# Swapping side chains against a PemK/MazF family toxin: what does each change do?

Some protein surfaces ask for two things at once. Here, lysines and arginines offer positive charge right beside a greasy patch of isoleucine, valine and proline, so a binder has to answer both without putting the wrong chemistry in either place.

The target is a type II toxin-antitoxin system PemK/MazF family toxin from a Gammaproteobacteria bacterium. The binder is a nanobody, whose three loops (CDR1, CDR2 and CDR3) make most of the contacts. Every structure and every outcome below is computed; nothing has been measured.

Target sequence: MPLLYQPKPGSIVICDFRGYVAPEMVKTRPVVVLAKSPTHPQLLTVVPISTTQPVPALACHIQLTTSPIPGKVVTCWAKCDMVATVALSRLDRVKVGHRQYDVPTLNPAELTAIKAAVAAALGVP

Starting design: EVQLQASGGGLVQPGGSLRLSCAASGIDIDDYFMSWYRQAPGKQREVVATIYILDYTIYQDSVEGRFTISRDMAKNTVYLQMNSLKPEDTAVYFCNAEGYLGRDPDYWGQGTQVTVSS

A model of the two together, with the target as the first chain:
Amino acid sequence: MPLLYQPKPGSIVICDFRGYVAPEMVKTRPVVVLAKSPTHPQLLTVVPISTTQPVPALACHIQLTTSPIPGKVVTCWAKCDMVATVALSRLDRVKVGHRQYDVPTLNPAELTAIKAAVAAALGVP
Amino acid sequence: EVQLQASGGGLVQPGGSLRLSCAASGIDIDDYFMSWYRQAPGKQREVVATIYILDYTIYQDSVEGRFTISRDMAKNTVYLQMNSLKPEDTAVYFCNAEGYLGRDPDYWGQGTQVTVSS
């Protein structure tokens, strides 16, 4: 079940954020993989996924068209202002049922939108 | 030490309702997918309802529309609201926590008896 290799950008995986400090993400959550680290093979940049609807709508929250639970309709958002670098050891495949696992993948346009929202959250012109 | 404390069972007439509770300590239920199982006399234990990460829910066909699984994060508690109960719902009901991560162990609560007398 542990990941042997960095997932491709656009993959949806489970991330163990336990040990972080509130109000950081401190729970196990699905995440979008944005990028592999260019300098460290055990590091990745991720964005957590939430079902909390943003009010008001913010440019840093992208509603996903890809479900983090394959075959199920789930209304959820990528929280692009919570972009984080994490170790590969925090990651595992998405549980899709009892003893069933998958790695859903965003289409390229969806991944591009999320990267743009991260840039906006960081104040990148 | 992890504990799942199931309660709320009892004797009820057909068509009645019960609400089961599963209070957890030693884990955060938001880090686990939480299930209710049941076991009737002479039958195998079967999954009844599951609540996944992001509050996605799945039900056994025979209970869909009648049972509702939910959770309260402030109380670290999972519930099973059982409506329109039938004699075939008679069983011992068990709370289960299964980790999303391969390194997390699974946990079981003690059972609570639900009896629907005809």
């Amino acid at each position: 079940m542990p990941l042997l290799y960095q997932p491709k950008p656009g993959s949806i995986v489970i991330c163990d954020f336990r040990g972080y400090v509130a109000p950081e993400m401190v729970k196990t959550r699905p995440v979008v993989v944005l990028a592999k680290s260019p300098t460290h093979p055990q590091l990745l940049t991720v964005v957590p996924i939430s079902t909390t609807q943003p009010v008001p709508a913010l440019a840093c929250h992208i509603q996903l068209t890809t479900s983090p639970i394959p075959g199920k309709v789930v209304t959820c958002w990528a929280k692009c202002d919570m972009v984080a670098t994490v170790a590969l050891s925090r990651l595992d495949r998405v549980k899709v049922g009892h003893r069933q696992y998958d790695v859903p993948t965003l289409n390229p346009a969806e991944l591009t939108a999320i990267k743009a929202a991260v840039a906006a959250a960081l104040g990148v012109p | 030490e992890v504990q799942l404390q199931a309660s709320g069972g009892g004797l009820v007439q057909p068509g009645g309702s019960l609400r089961l509770s599963c209070a957890a300590s030693g884990i955060d239920i938001d880090d686990y997918f939480m299930s209710w199982y049941r076991q009737a006399p002479g039958k195998q234990r079967e999954v009844v309802a599951t609540i996944y990460i992001l509050d996605y829910t799945i039900y056994q066909d025979s209970v869909e529309g009648r049972f509702t699984i939910s959770r309260d994060m402030a109380k670290n508690t999972v519930y099973l609201q059982m409506n329109s109960l039938k004699p075939e719902d008679t069983a011992v009901y068990f709370c289960n926590a299964e980790g999303y991560l391969g390194r997390d162990p699974d946990y079981w609560g003690q059972g609570t008896q639900v009896t629907v007398s005809s």

Residues are counted sequentially along each chain, not by an antibody numbering scheme. The starting design is the first current lead, and each new design is compared with the current lead at that point.

## Y56L

Tyr56 in the binder's CDR2 lies against the target's Ile69 and Lys72. What happens if a leucine takes its place?

Result: Predicted binding is essentially unchanged, and the current lead stays. Leu56 still covers the target's Ile69 and trades Lys72 for Val74. A likely reason is that leucine is greasy enough to replace one nonpolar contact with another.

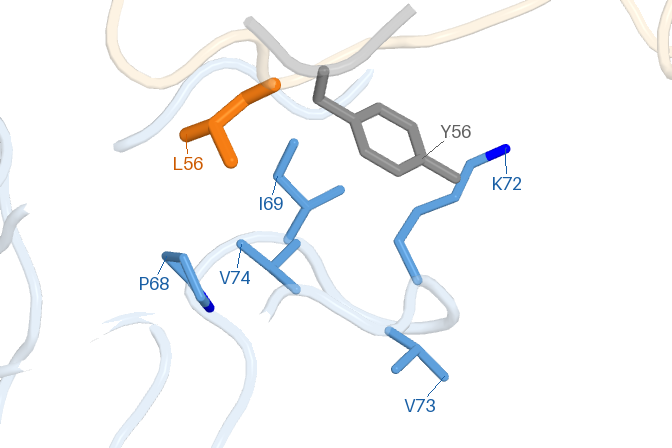
The Y56L swap, with the old side chain in gray, the new one in orange and target residues in blue, including Ile69, Lys72 and Val74. Throughout, dashed lines are the polar contacts of just the one model drawn; only those that persist from model to model count as bonds in the text.

## I58E

Ile58, also in CDR2, has no steady contact with the target. What does a glutamate do there?

Result: Predicted binding is much stronger, so I58E is carried forward into the current lead. Glu58 forms a salt bridge with the target's Lys72. The probable benefit is opposite charges meeting where a greasy side chain had no partner, though the binder's Tyr37 and Thr50 also gain contacts with the target's His98.

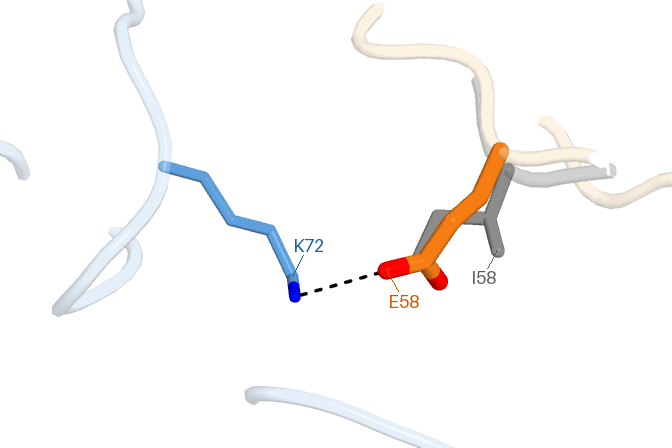
The I58E swap beside the target's Lys72.

## F33Y + Y100L

Phe33 in CDR1 packs against the target's Lys95, Gly97 and His98, while Tyr100 in CDR3 packs against Ile14 and Lys95. What if the first gains a hydroxyl and the second becomes leucine?

Result: The pair is computed to be favorable, with stronger predicted binding, and both swaps join I58E in the current lead. Tyr33 keeps its packing on the target's Lys95 and adds a hydrogen bond to that residue's backbone. Leu100 rests on Ile14 and Thr28. The added hydroxyl may help, but the two swaps came together and the credit cannot be divided.

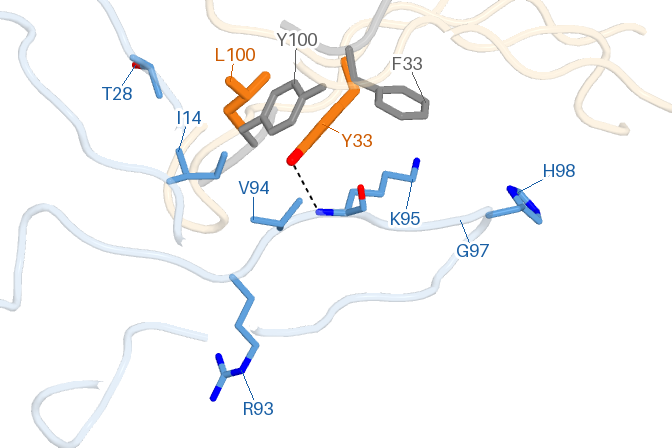
The F33Y and Y100L swaps near the target's Ile14, Thr28, Lys95, Gly97 and His98.

## I53L

Ile53 in CDR2 sits among the target's Pro30, Ile69 and Val94. Can leucine, equally greasy and similar in size, stand in?

Result: Predicted binding is weaker, and the current lead stays. Leu53 reaches the target's Ile14 but leaves Ile69, and neighboring Tyr56 loses its packing on Ile69 and Val74. Greasiness hardly differs here, so the difference in side-chain shape may matter.

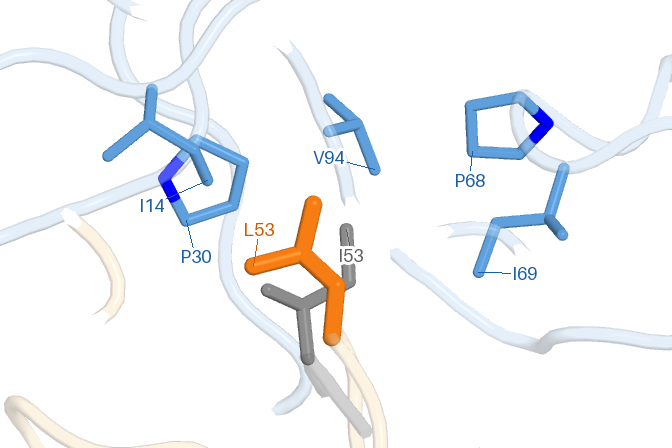
The I53L swap among the target's Ile14, Pro30, Ile69 and Val94.

## D30E + I53V

Asp30 in CDR1 pairs with the target's Lys27 and Arg29. What if it becomes the longer glutamate while Ile53 is trimmed to valine?

Result: There is no real change in predicted binding, and the current lead stays. Glu30 keeps both salt bridges. Val53 holds only Pro30 of its former target contacts, yet the binder's Leu54 picks up Ile69. Perhaps the design tolerates the pair because charge and greasiness are both conserved.

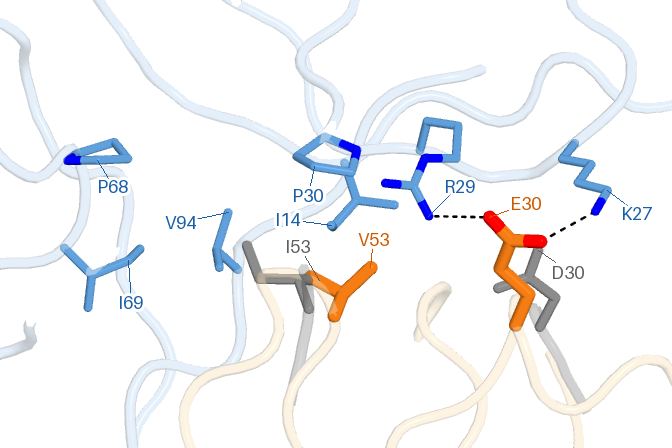
The D30E and I53V swaps, with the target's Lys27, Arg29, Pro30, Ile69 and Val94 drawn.

## L54Y + L101I

Leu54 in CDR2 is surrounded by the target's Pro30, Ile49, Ser50, Thr51, Pro68, Val74 and Cys76. Leu101 in CDR3 touches Asp16 and Thr28. What follows when they become tyrosine and isoleucine?

Result: Predicted binding is much weaker, and the current lead stays. Tyr54 gains a hydrogen bond to the backbone of the target's Ile49 but drops Ser50 and Cys76, and the binder's Glu58 loses its salt bridge with Lys72. Ile101 keeps its contacts and adds Ile14. The bulkier, more polar tyrosine may suit its surroundings poorly, but this pair does not prove it.

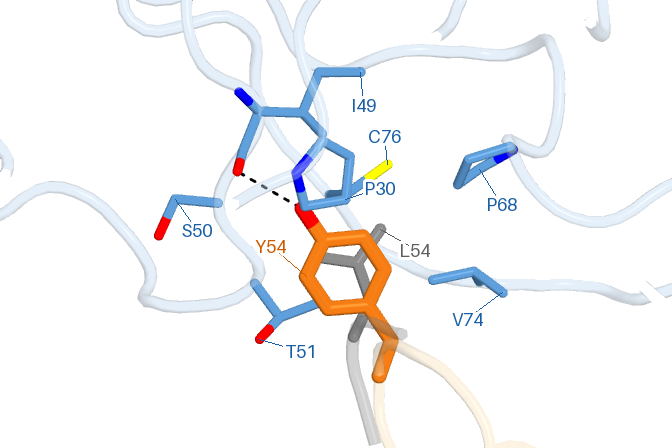
The L54Y swap near the target's Pro30, Ile49, Ser50, Thr51, Pro68, Val74 and Cys76.

## Y52N

Tyr52 in CDR2 packs on the target's Lys95 and Gly97 and hydrogen-bonds to the backbone of His98. Can the smaller, polar asparagine do this work?

Result: This swap is computed to be strongly unfavorable, and the current lead stays. Asn52 makes only slight contact with the target's Ile69, and the binder's Tyr33 also loses its hydrogen bond to the backbone of Lys95. Asparagine probably lacks the size and the aromatic ring to cover this surface.

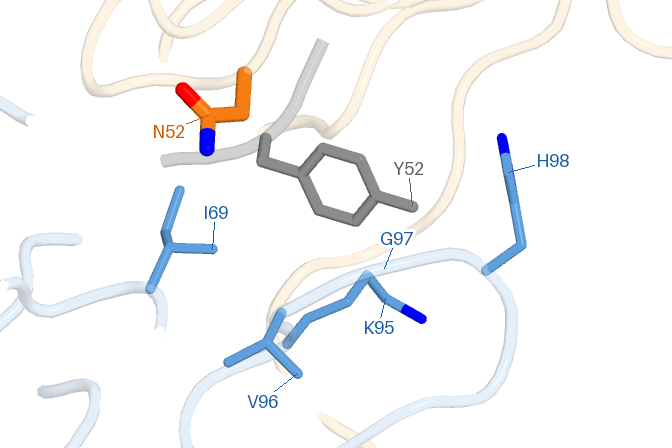
The Y52N swap near the target's Ile69, Lys95, Gly97 and His98.

## D30T

Asp30 again, alone this time: what if the charge disappears and threonine takes over?

Result: Predicted binding stays about the same, as does the current lead. Thr30 gives up the salt bridges with the target's Lys27 and Arg29 and merely grazes Lys27 and Thr28. One possible explanation is that the binder's nearby Asp28 still pairs with Lys27.

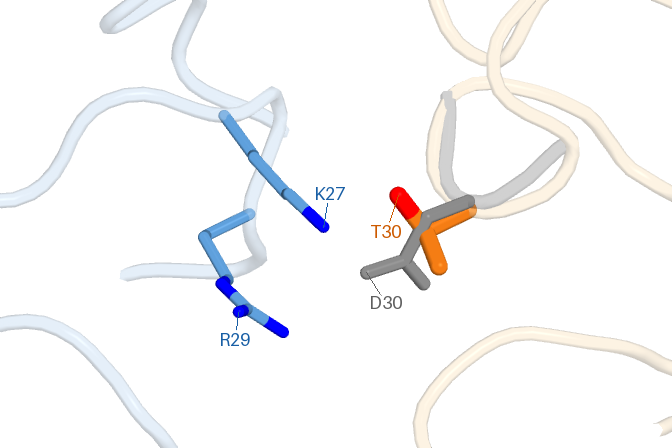
The D30T swap beside the target's Lys27 and Arg29.

## Y33D

Tyr33 in CDR1 lies on the target's positively charged Lys95. Would a negative aspartate be a good partner?

Result: Predicted binding drops sharply, and the current lead stays. Asp33 has little contact with the target's Lys95 and forms no salt bridge with it, while the binder's Asp31 loses its side-chain contacts with Thr28. It seems that opposite charge does not make up for the lost aromatic bulk.

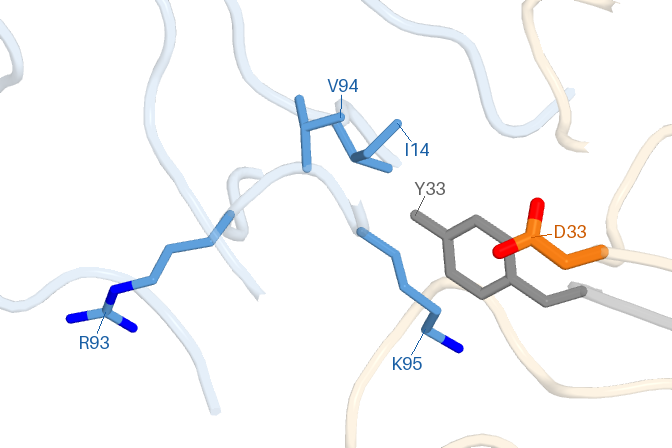
The Y33D swap, with the target's Ile14, Val94 and Lys95 among the residues drawn.

## Y52H + L100H

Histidine is aromatic too, but smaller than tyrosine and more polar than leucine. What if it replaces both Tyr52 and Leu100?

Result: The design is predicted to bind much more weakly, and the current lead stays. His52 shifts to the target's Ile69 and the backbone of Lys95, leaving Gly97 and His98. His100 keeps Thr28 but loses Ile14. A polar ring is probably a poor match for Ile14, though either swap could carry the loss.

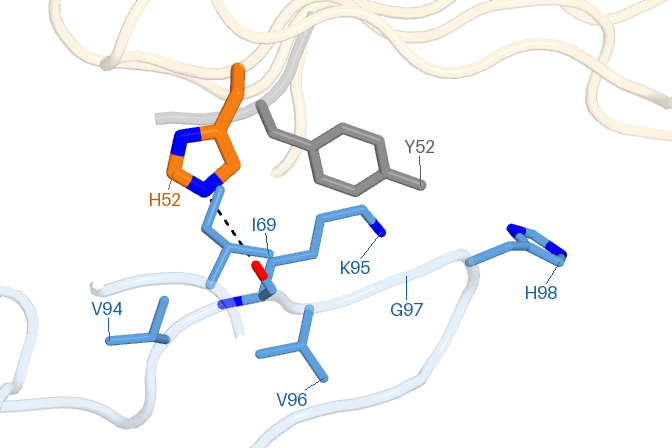
The Y52H swap near the target's Ile69, Lys95, Gly97 and His98.

## L54Y + L101Y

What if Leu54 and Leu101 both become tyrosine?

Result: Predicted binding is far weaker, and the current lead stays. Tyr54 no longer touches the target's Ile49, Ser50 or Cys76. Tyr101 gains Pro2, Ser89 and Arg90, including a hydrogen bond to the backbone of Ser89, yet the binder's Glu58 loses its salt bridge with Lys72. New contacts evidently do not offset the cost, which may come from fitting in two larger side chains.

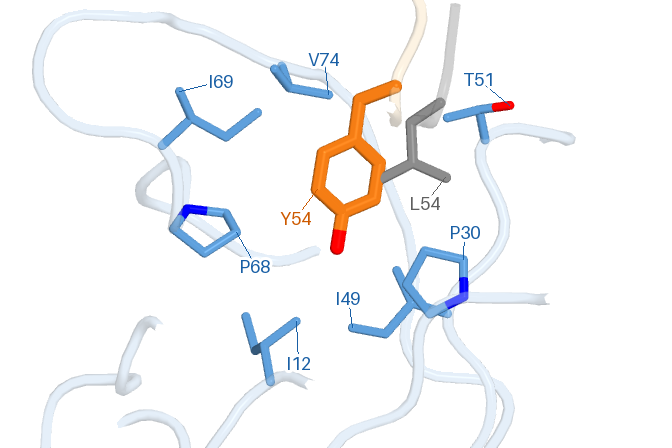
The L54Y swap near the target's Pro30, Ile49, Thr51, Pro68 and Val74.

## Y33S + Y52P

What remains if both tyrosines facing the target's Lys95 go, one to serine and one to proline?

Result: The pair is computed to be highly unfavorable, and the current lead stays. Ser33 still touches the target's Lys95, and Pro52 lies on Lys95, Val96 and Gly97, but the hydrogen bonds to the backbones of Lys95 and His98 are gone. The likely loss is of aromatic surface and hydroxyls together; the shares are unknown.

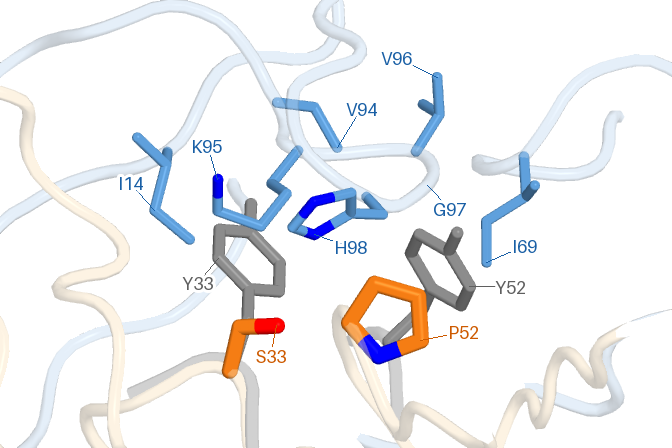
The Y33S and Y52P swaps near the target's Lys95, Val96, Gly97 and His98.

## Y56W + L100D

Consider a larger aromatic at Tyr56 and a negative charge at Leu100. How does the design respond?

Result: Predicted binding is much weaker, and the current lead stays. Trp56 keeps the target's Ile69 and Lys72 but not Val74. Asp100 only skims its surroundings, losing the packing on Ile14 and Thr28. A charged group is probably a poor substitute for leucine beside Ile14, though the tryptophan may share the blame.

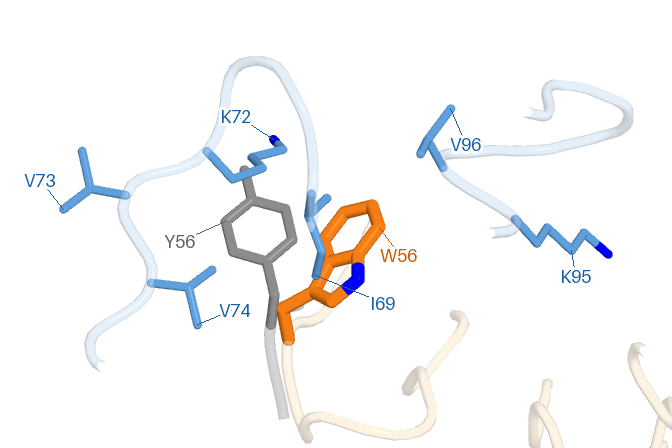
The Y56W swap near the target's Ile69, Lys72 and Val74.

## D31Y + E58G

Asp31 in CDR1 hydrogen-bonds to the target's Thr28, and Glu58 pairs with Lys72. What if they become tyrosine and glycine?

Result: Predicted binding barely moves, and the current lead stays. Tyr31 spreads over the target's Arg18, Lys27 and Thr28, while Gly58 has no steady contact. The new aromatic packing may compensate for the lost salt bridge, but the pair cannot show this.

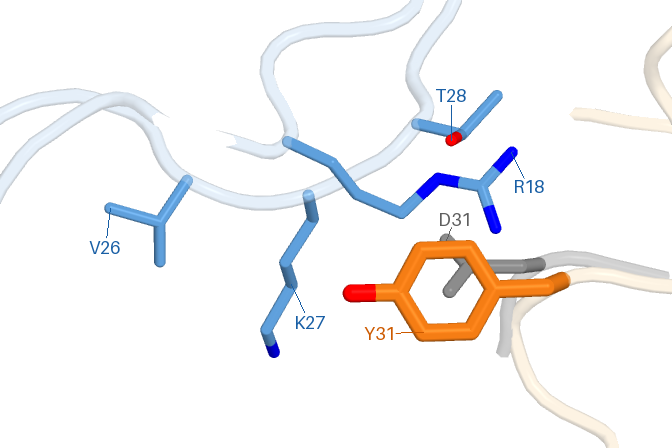
The D31Y swap near the target's Arg18, Lys27 and Thr28.

## Y56N

Tyr56 now touches the target's Ile69, Lys72 and Val74. What does asparagine keep?

Result: Predicted binding is weaker, and the current lead stays. Asn56 holds on to the target's Lys72 only, and the binder's Asp31 loses its side-chain contacts with Thr28. A small polar group is probably a poor cover for Ile69 and Val74.

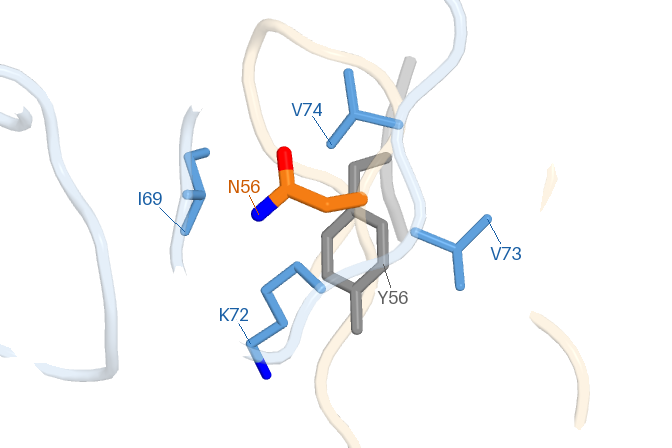
The Y56N swap near the target's Ile69, Lys72 and Val74.

## E98W + G102Y

Glu98 in CDR3 forms a salt bridge with the target's Lys95 and a hydrogen bond to Tyr101. Gly102 bonds through its backbone to Asp92. What if both become large aromatics?

Result: Predicted binding is much weaker, and the current lead stays. Trp98 packs on the target's Lys95, Gly97 and His98 but loses the salt bridge and the bond to Tyr101. Tyr102 keeps its backbone bond and adds Met1 and Pro2. Losing the negative charge beside Lys95 may hurt, but the swaps are not separated.

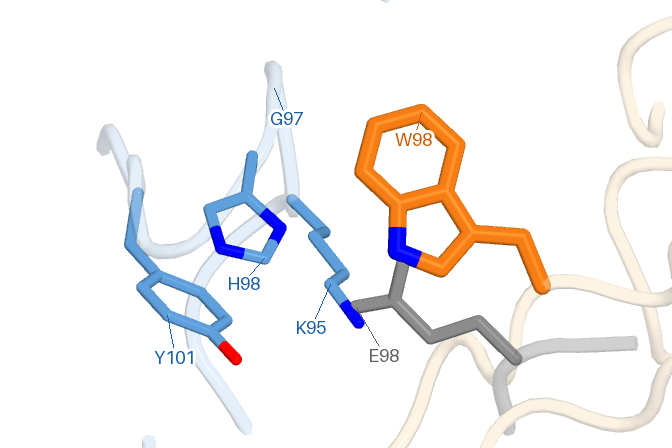
The E98W swap near the target's Lys95, Gly97, His98 and Tyr101.

## E58G + L101P

What if Glu58 becomes glycine again, this time with proline at Leu101?

Result: The design is computed to be strongly unfavorable, and the current lead stays. Gly58 leaves the target's Lys72 unpaired. Pro101 gives up Asp16 and Thr28 for faint contact with Met1 and Asp92, and the binder's Gly102 loses its backbone bond to Asp92. Proline's rigidity may disturb the loop, though the pair leaves this open.

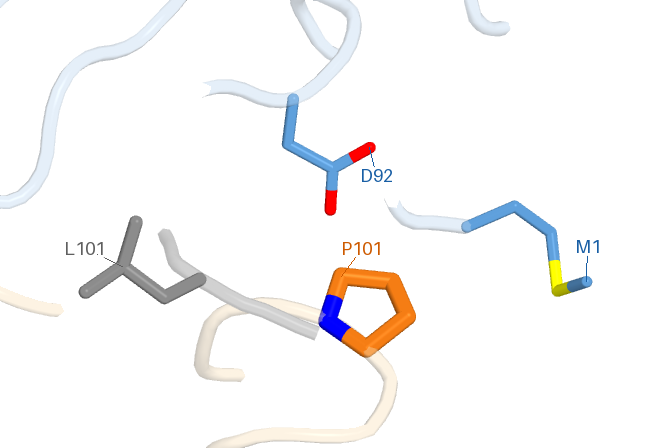
The L101P swap near the target's Met1 and Asp92, with the old binder laid onto the new pose.

## The best design

The overall best is the starting design with I58E + F33Y + Y100L, and its predicted binding is much stronger than the start's.

Final design: EVQLQASGGGLVQPGGSLRLSCAASGIDIDDYYMSWYRQAPGKQREVVATIYILDYTEYQDSVEGRFTISRDMAKNTVYLQMNSLKPEDTAVYFCNAEGLLGRDPDYWGQGTQVTVSS

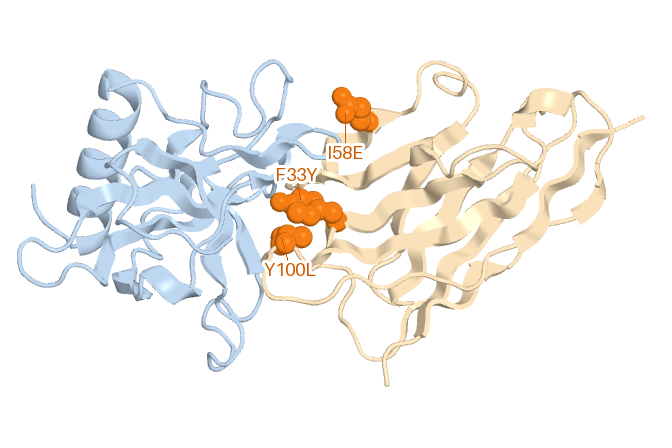
The whole final complex, with the target in pale blue, the binder in pale orange, and the side chains that differ from the start (Tyr33, Glu58 and Leu100) as orange spheres.

## What does this target want from a binder?

The predictions favor tyrosine at binder positions 33 and 52, facing the target's Lys95 to His98 stretch. The clearest evidence is that Y33D and Y52N, each made alone, are strongly unfavorable.

Around the target's Pro30, Ile69 and Val74, they favor greasy side chains. Position 53 takes isoleucine, and valine passes alongside D30E, but leucine is weaker. Position 56 accepts tyrosine or, in the starting design, leucine, but not asparagine. Leucine looks best at 54, 100 and 101, with less certainty because every swap away from it there came with another.

Negative charge is favored where it meets a lysine: Glu58 with the target's Lys72, and probably Glu98 with Lys95. Not every salt bridge matters equally, since D30T costs nothing noticeable and E58G is tolerated alongside D31Y.

What to avoid, then, is small or polar side chains where tyrosines cover the surface, and charge in place of grease near the target's Ile14. A new contact is no guarantee either: several designs gain some and are still predicted to bind far more weakly.